Biochemist: The target is a DUF5615 domain-containing protein from Verrucomicrobiota.

Target sequence: MIFLIDMNLPPAWREMLTFDDCSALHWSEVGRGNDSDLSIIEYARNHDCVIVTQDLDFGDILQYTGATKPSVIQIRLENNDPQQCRDAVTSLLRFVNNELAAGALVTISPRKHRVRVLPFPSSTKTNES

Starting minibinder: QYTPRAQDLLDRYADFLDENPDVPIALIVRAGGRYELDFPEFPPDATPEEKARIREEARRRFIERLRELDEALRRAQ

Computed backbone of the complex, before any changes:
């Protein structure tokens, strides 16, 4: 699995996401710091990367497009040092590896984490009734 | 016997608990066989006994929701 890390995350996130058979790329290695969210999404989709970001806009784009990929990990940690969360985060990502490979939005928060399988439905329940 | 997707989730859940015995996990079943996983933190002042009760209840509820997910996956086929 290849993680693509947004410009705004601390360097420690790259090292933390390099575990097992996983690797991490920082966006500065691929593109420009002022590139749009859509450019990052296109790259991640074309290279089968999982986006790692603090930006909430990626979730909104996935909702709007109904896309199944790329998978996105949203980091919403407040005053937490990523090094203090290392084991918990890596265990979580191992647990949901199949969801991330197929398409998921994962939110990591100080009080709770959430995994939502893509695509986001608009009216699937209504269609079955 | 569970569908392949429900069995896969159960197997990965068991592996995660072996590595993280103190972490409660909630499975939320959605329409069309979709689902969410929540990972609530323990209350900051929870005693070991309170954590054990919360963990046991979370495990019981997870299995109940897994059966519900399995049924939803069968209907979505």
């Amino acid at each position: 699995m290849i993680f693509l890390i947004d410009m705004n995350l601390p360097p420690a996130w790259r090292e933390m996401l390099t575990f097992d058979d996983c690797s991490a790329l920082h966006w500065s290695e691929v593109g420009r710091g002022n590139d749009s969210d859509l450019s990052i999404i296109e790259y991640a989709r074309n290279h089968d990367c999982v986006i790692v970001t603090q930006d909430l806009d990626f979730g909104d784009i996935l909702q709007y497009t109904g896309a199944t990929k790329p998978s996105v990990i949203q980091i919403r940690l407040e005053n937490n040092d990523p090094q203090q969360c290392r084991d918990a985060v890596t265990s979580l990502l191992r647990f949901v590896n199949n969801e991330l490979a197929a398409g998921a939005l994962v939110t990591i928060s100080p009080r709770k984490h959430r995994v939502r399988v893509l695509p986001f439905p608009s009216s699937t329940k209504t269609n079955e009734s | 016997q569970y569908t392949p997707r429900a069995q896969d989730l159960l197997d990965r859940y068991a592996d995660f608990l072996d590595e993280n015995p103190d972490v409660p996990i909630a499975l939320i079943v959605r329409a069309g066989g979709r689902y969410e996983l929540d990972f609530p933190e323990f209350p900051p002042d929870a005693t070991p006994e309170e954590k054990a009760r919360i963990r046991e209840e979370a495990r019981r509820r997870f299995i109940e929701r897994l059966r519900e997910l399995d049924e939803a996956l069968r209907r979505a086929q």

Structural biologist: Every structure and outcome here is a model's prediction, not an experimental finding.

Biochemist: In the first trial, does the binder's F39L variant hold the target more tightly?

Structural biologist: Seemingly not; its predicted grip loosens sharply. Binder F39, on strand 2, rests against target L92, F95 and H113 and makes a backbone hydrogen bond with H113. Leucine yields no reliable bound pose, perhaps because it is too small to replace the ring.

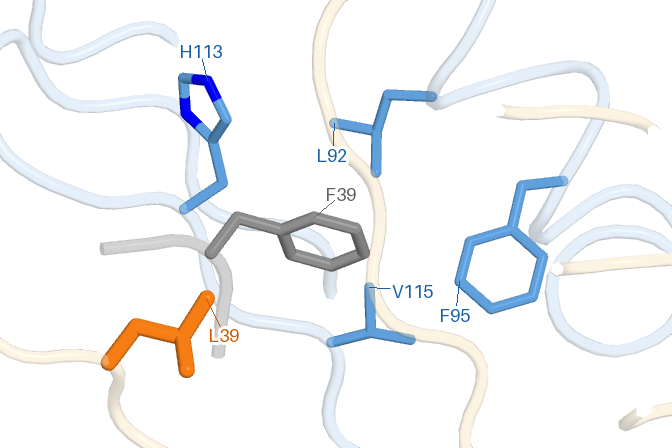
F39L laid onto the earlier pose, with the old side chain gray, the new one orange, and target L92, F95, H113 and V115 blue. The close-ups each come from a single predicted structure, whose polar contacts are dashed; the description keeps to bonds found in a majority of the models.

Biochemist: What does P40I do to binding strength?

Structural biologist: Predicted strength increases, making this the best design so far. Proline only grazes target R111, and isoleucine grazes R111 and K112. The benefit may lie next door, where binder F39 now also reaches target V96 and V115, possibly because the strand is freed from proline's backbone constraint.

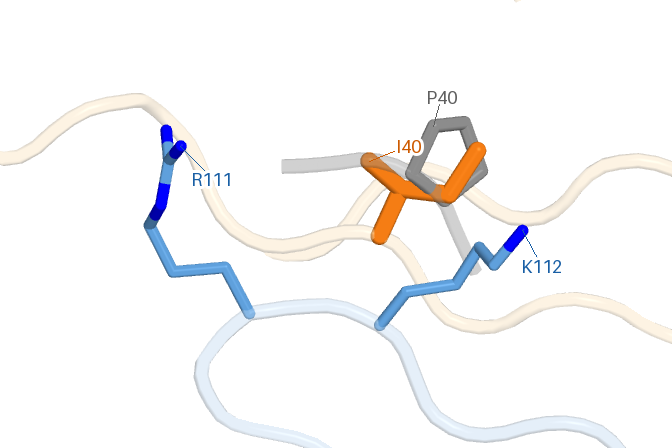
P40I beside target R111 and K112.

Biochemist: Does adding R5I/I25V compromise recognition of the target?

Structural biologist: No, predicted recognition improves, and both edits carry forward. Binder position 5 has no stable target contact either way, while shortening I25 removes its contact with target F95. Binder L9 also loses F95, and binder E36 forms a salt bridge with target R114. These shifts don't clearly explain the gain, and neither edit can be credited alone.

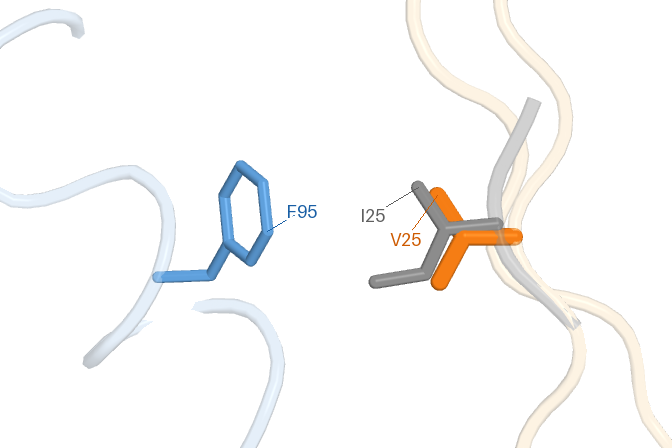
I25V beside target F95.

Biochemist: Can I order L9A without worrying about losing binding?

Structural biologist: No, binding is predicted to drop steeply. Binder L9, on helix 1, only brushes target F95 and E99, yet alanine leaves no dependable pose. Such light contacts don't account for that; leucine may help support the binder's own fold.

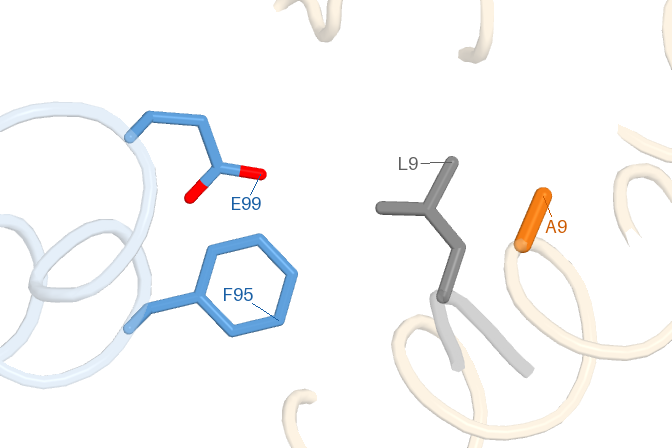
L9A beside target F95 and E99.

Biochemist: Does P24V make the binder less effective?

Structural biologist: No, it is predicted to bind more effectively, so P24V joins the best design so far. Neither residue at this strand 1 position steadily touches the target. Elsewhere, binder L9 regains target F95 and binder Y35 settles against target E99, although the E36 salt bridge goes. Valine suits strands, so the benefit may be structural.

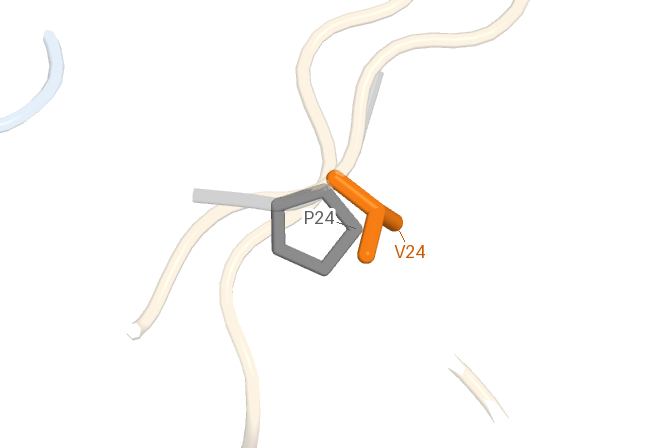
P24V, with no target residue close enough to draw.

Biochemist: On this background, does F39L tighten the grip?

Structural biologist: Seemingly not; the modelled grip loosens. Leucine keeps the backbone bond and the contacts with target L92, F95 and H113, but misses V96 and V115. Phenylalanine apparently fills this hydrophobic patch more completely.

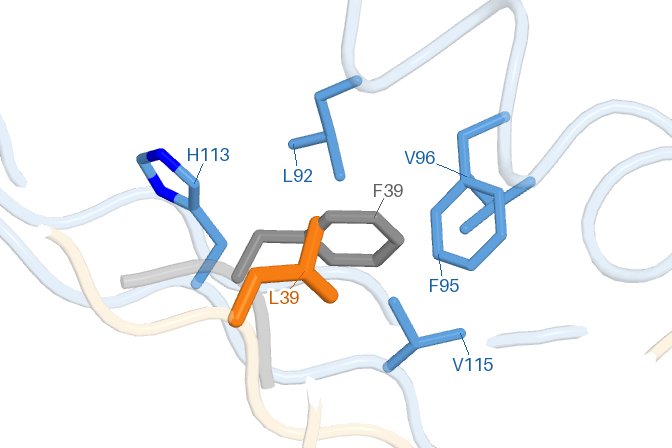
F39L among target L92, F95, V96, H113 and V115.

Biochemist: How does F16V affect binding strength?

Structural biologist: Computed strength falls greatly. Binder F16, on helix 1, lies against target S91 and F95; valine touches only F95. Binder L9 and L37 lose F95 too, suggesting that the large ring helps organize a hydrophobic cluster around it.

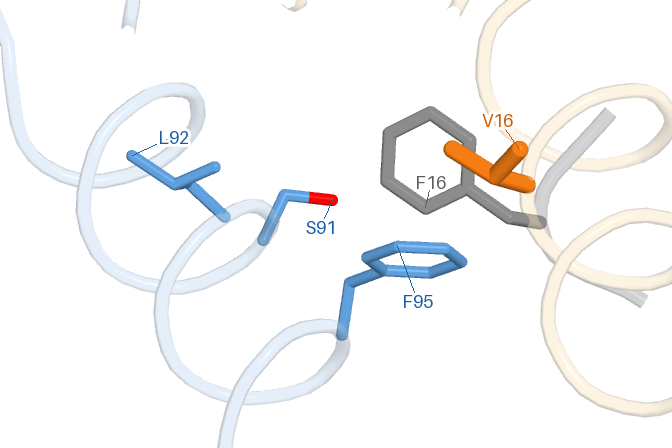
F16V beside target S91, L92 and F95.

Biochemist: Does D8N/E36A compromise recognition?

Structural biologist: No, predicted recognition is about the same, and the pair isn't kept. Binder D8 skims target N98, whereas asparagine hydrogen-bonds to it. Binder A36 touches target R116 as the glutamate does. Both negative charges may be dispensable, though opposing effects could cancel.

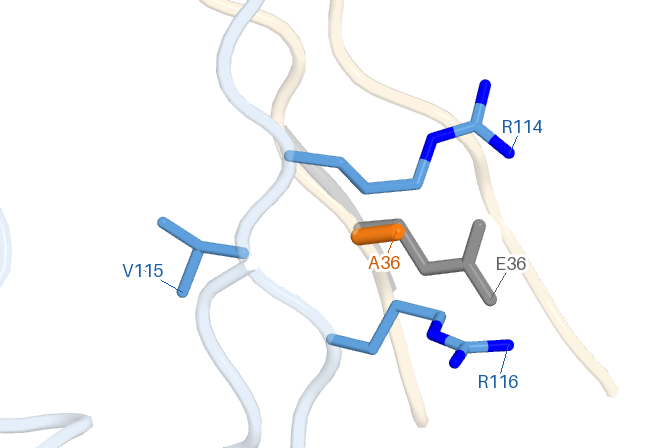
E36A beside target R114, V115 and R116.

Biochemist: Can I order E41Y/P43D and expect to keep binding?

Structural biologist: No, binding is expected to drop. Binder E41 contacts target C85, A88 and R111 and hydrogen-bonds to H113. Tyrosine keeps a backbone bond to R111 and leans on R111 and H113, but loses C85, A88 and the H113 hydrogen bond. In the binder's loop, D43 turns proline's glancing contact with R111 into a salt bridge. The trial can't separate the two effects.

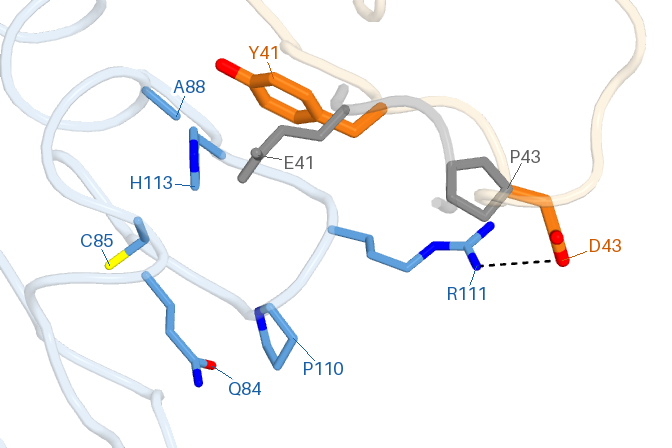
E41Y/P43D near target C85, A88, R111 and H113.

Biochemist: Does F39Q render the binder less effective?

Structural biologist: Yes, far less effective in the prediction. Glutamine keeps target H113, backbone bond included, but gives up L92, F95, V96 and V115, and binder E41 loses packing as well. A polar amide seems poorly suited to this greasy patch.

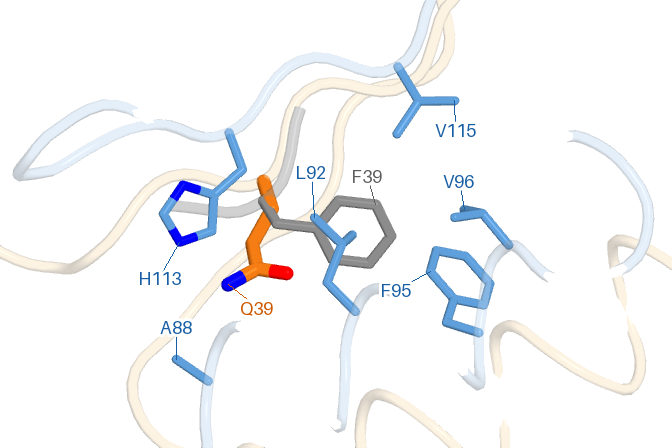
F39Q among target L92, F95, V96, H113 and V115.

Biochemist: Does the E41L variant hold on more tightly?

Structural biologist: Seemingly not; its predicted hold weakens. Like tyrosine, leucine retains the backbone bond to target R111 and touches R111 and H113, but loses C85, A88 and the H113 hydrogen bond. This single edit suggests that hydrophobic bulk can't replace glutamate's reach and polar tip.

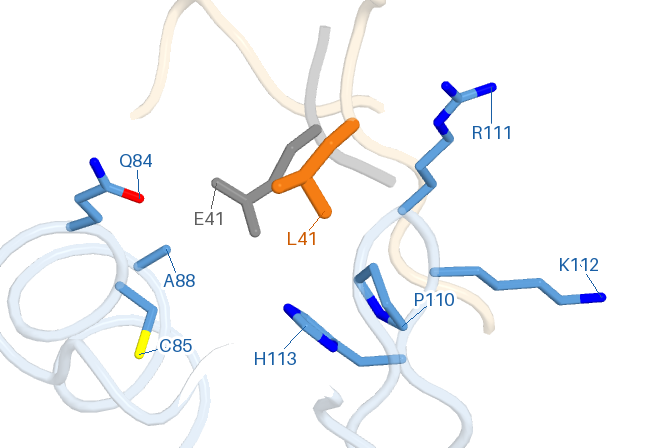
E41L near target C85, A88, R111 and H113.

Biochemist: What is the impact of L37I on binding strength?

Structural biologist: Predicted strength is essentially unaffected, and leucine stays. Both isomers touch target F95 and pair through the backbone with V115, so this spot appears to tolerate either branching pattern.

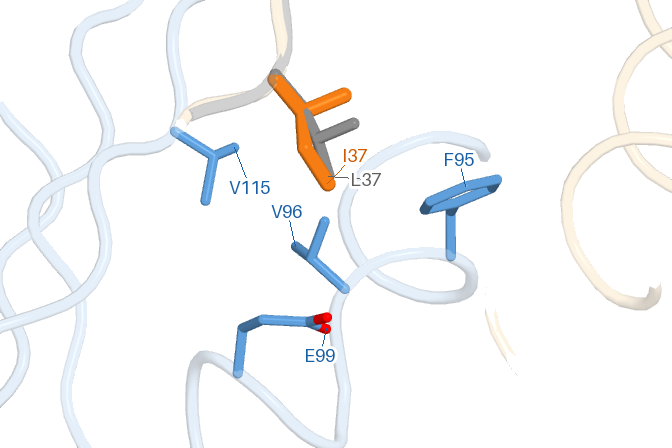
L37I beside target F95, V96, E99 and V115.

Biochemist: Does F16Y compromise recognition?

Structural biologist: Yes, modelled recognition suffers. Tyrosine still meets target S91 and F95, but binder E41 loses target C85, A88 and its hydrogen bond to H113, despite new contacts elsewhere. The added hydroxyl may shift how the binder sits.

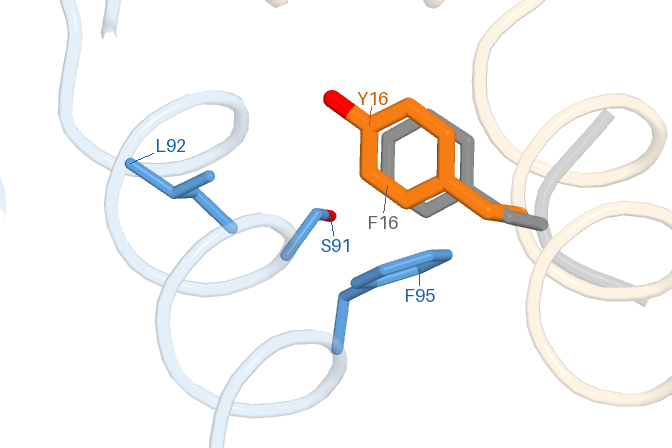
F16Y beside target S91, L92 and F95.

Biochemist: Could I order R34K/E41S without risking binding?

Structural biologist: No, predicted binding drops. Binder position 34 trades target P121 for P119, while binder S41 retains only the backbone bond to target R111. That loss fits the other E41 replacements, but R34K may contribute too.

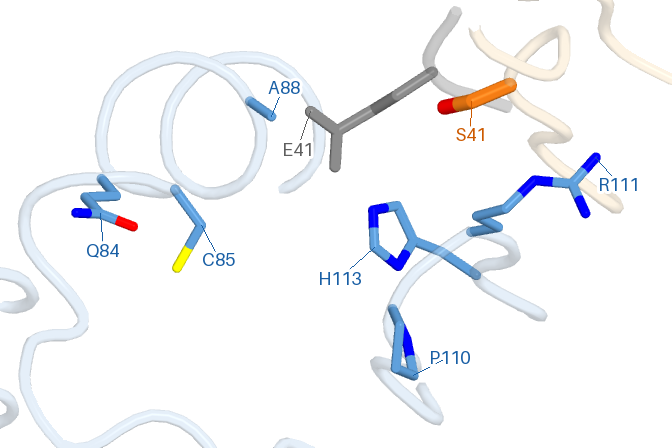
E41S near target C85, A88, R111 and H113.

Biochemist: Does I63E make the binder less effective?

Structural biologist: No, it is predicted to be about equally effective, and isn't adopted. On the binder's helix 2, neither residue keeps up any target contact, which probably explains the indifference.

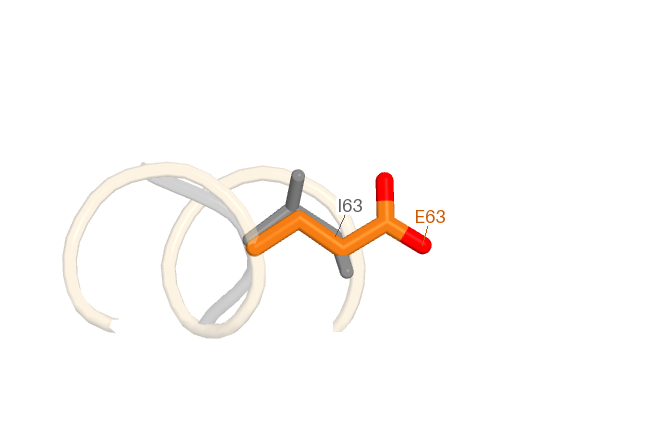
I63E, with no target residue close enough to draw.

Biochemist: Does D38E give a tighter hold?

Structural biologist: Seemingly not; the computed grip stays similar, so aspartate remains. Binder D38 forms salt bridges with target K112 and R114. Glutamate keeps the first and simply rests against R114, while binder E36 picks up a bridge to R114, perhaps compensating.

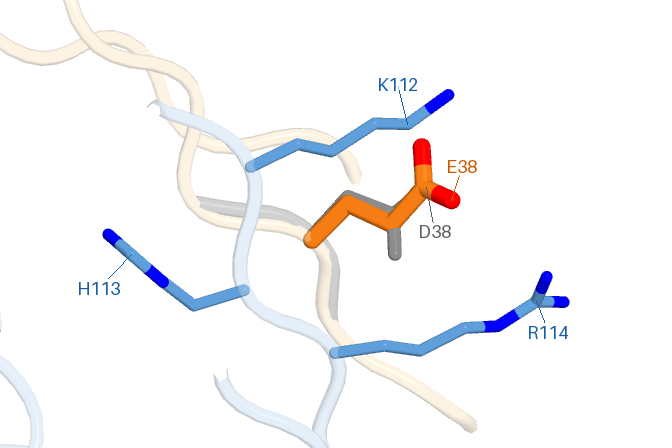
D38E beside target K112, H113 and R114.

Biochemist: Which design comes out best overall?

Structural biologist: The one carrying R5I/P24V/I25V/P40I. It is predicted to bind far better than the start, with a confidently modelled interface.

Final sequence: QYTPIAQDLLDRYADFLDENPDVVVALIVRAGGRYELDFIEFPPDATPEEKARIREEARRRFIERLRELDEALRRAQ

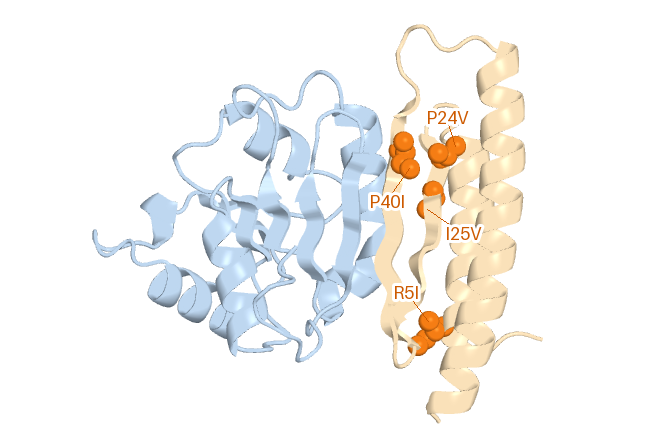
The final complex, with the target pale blue, the binder pale orange and side chains that differ from the start as orange spheres.

Biochemist: So what does this target want from a binder?

Structural biologist: The predictions favor a strand that pairs backbone to backbone with the target, joining binder L37, F39 and E41 to target V115, H113 and R111, beside a hydrophobic cluster around target F95.

On the binder, they favor phenylalanine at 39 to span that patch, phenylalanine at 16 to cover target S91 and F95, leucine at 9, and leucine or isoleucine at 37. Glutamate suits 41, where it hydrogen-bonds to target H113, and either acidic residue serves at 38, facing target K112 and R114. Strand-friendly residues are preferred to proline at binder 24 and 40, even with little direct contact.

They argue against shrinking binder residues 9, 16 or 39, adding polarity at 16 or 39, and giving up the glutamate at 41.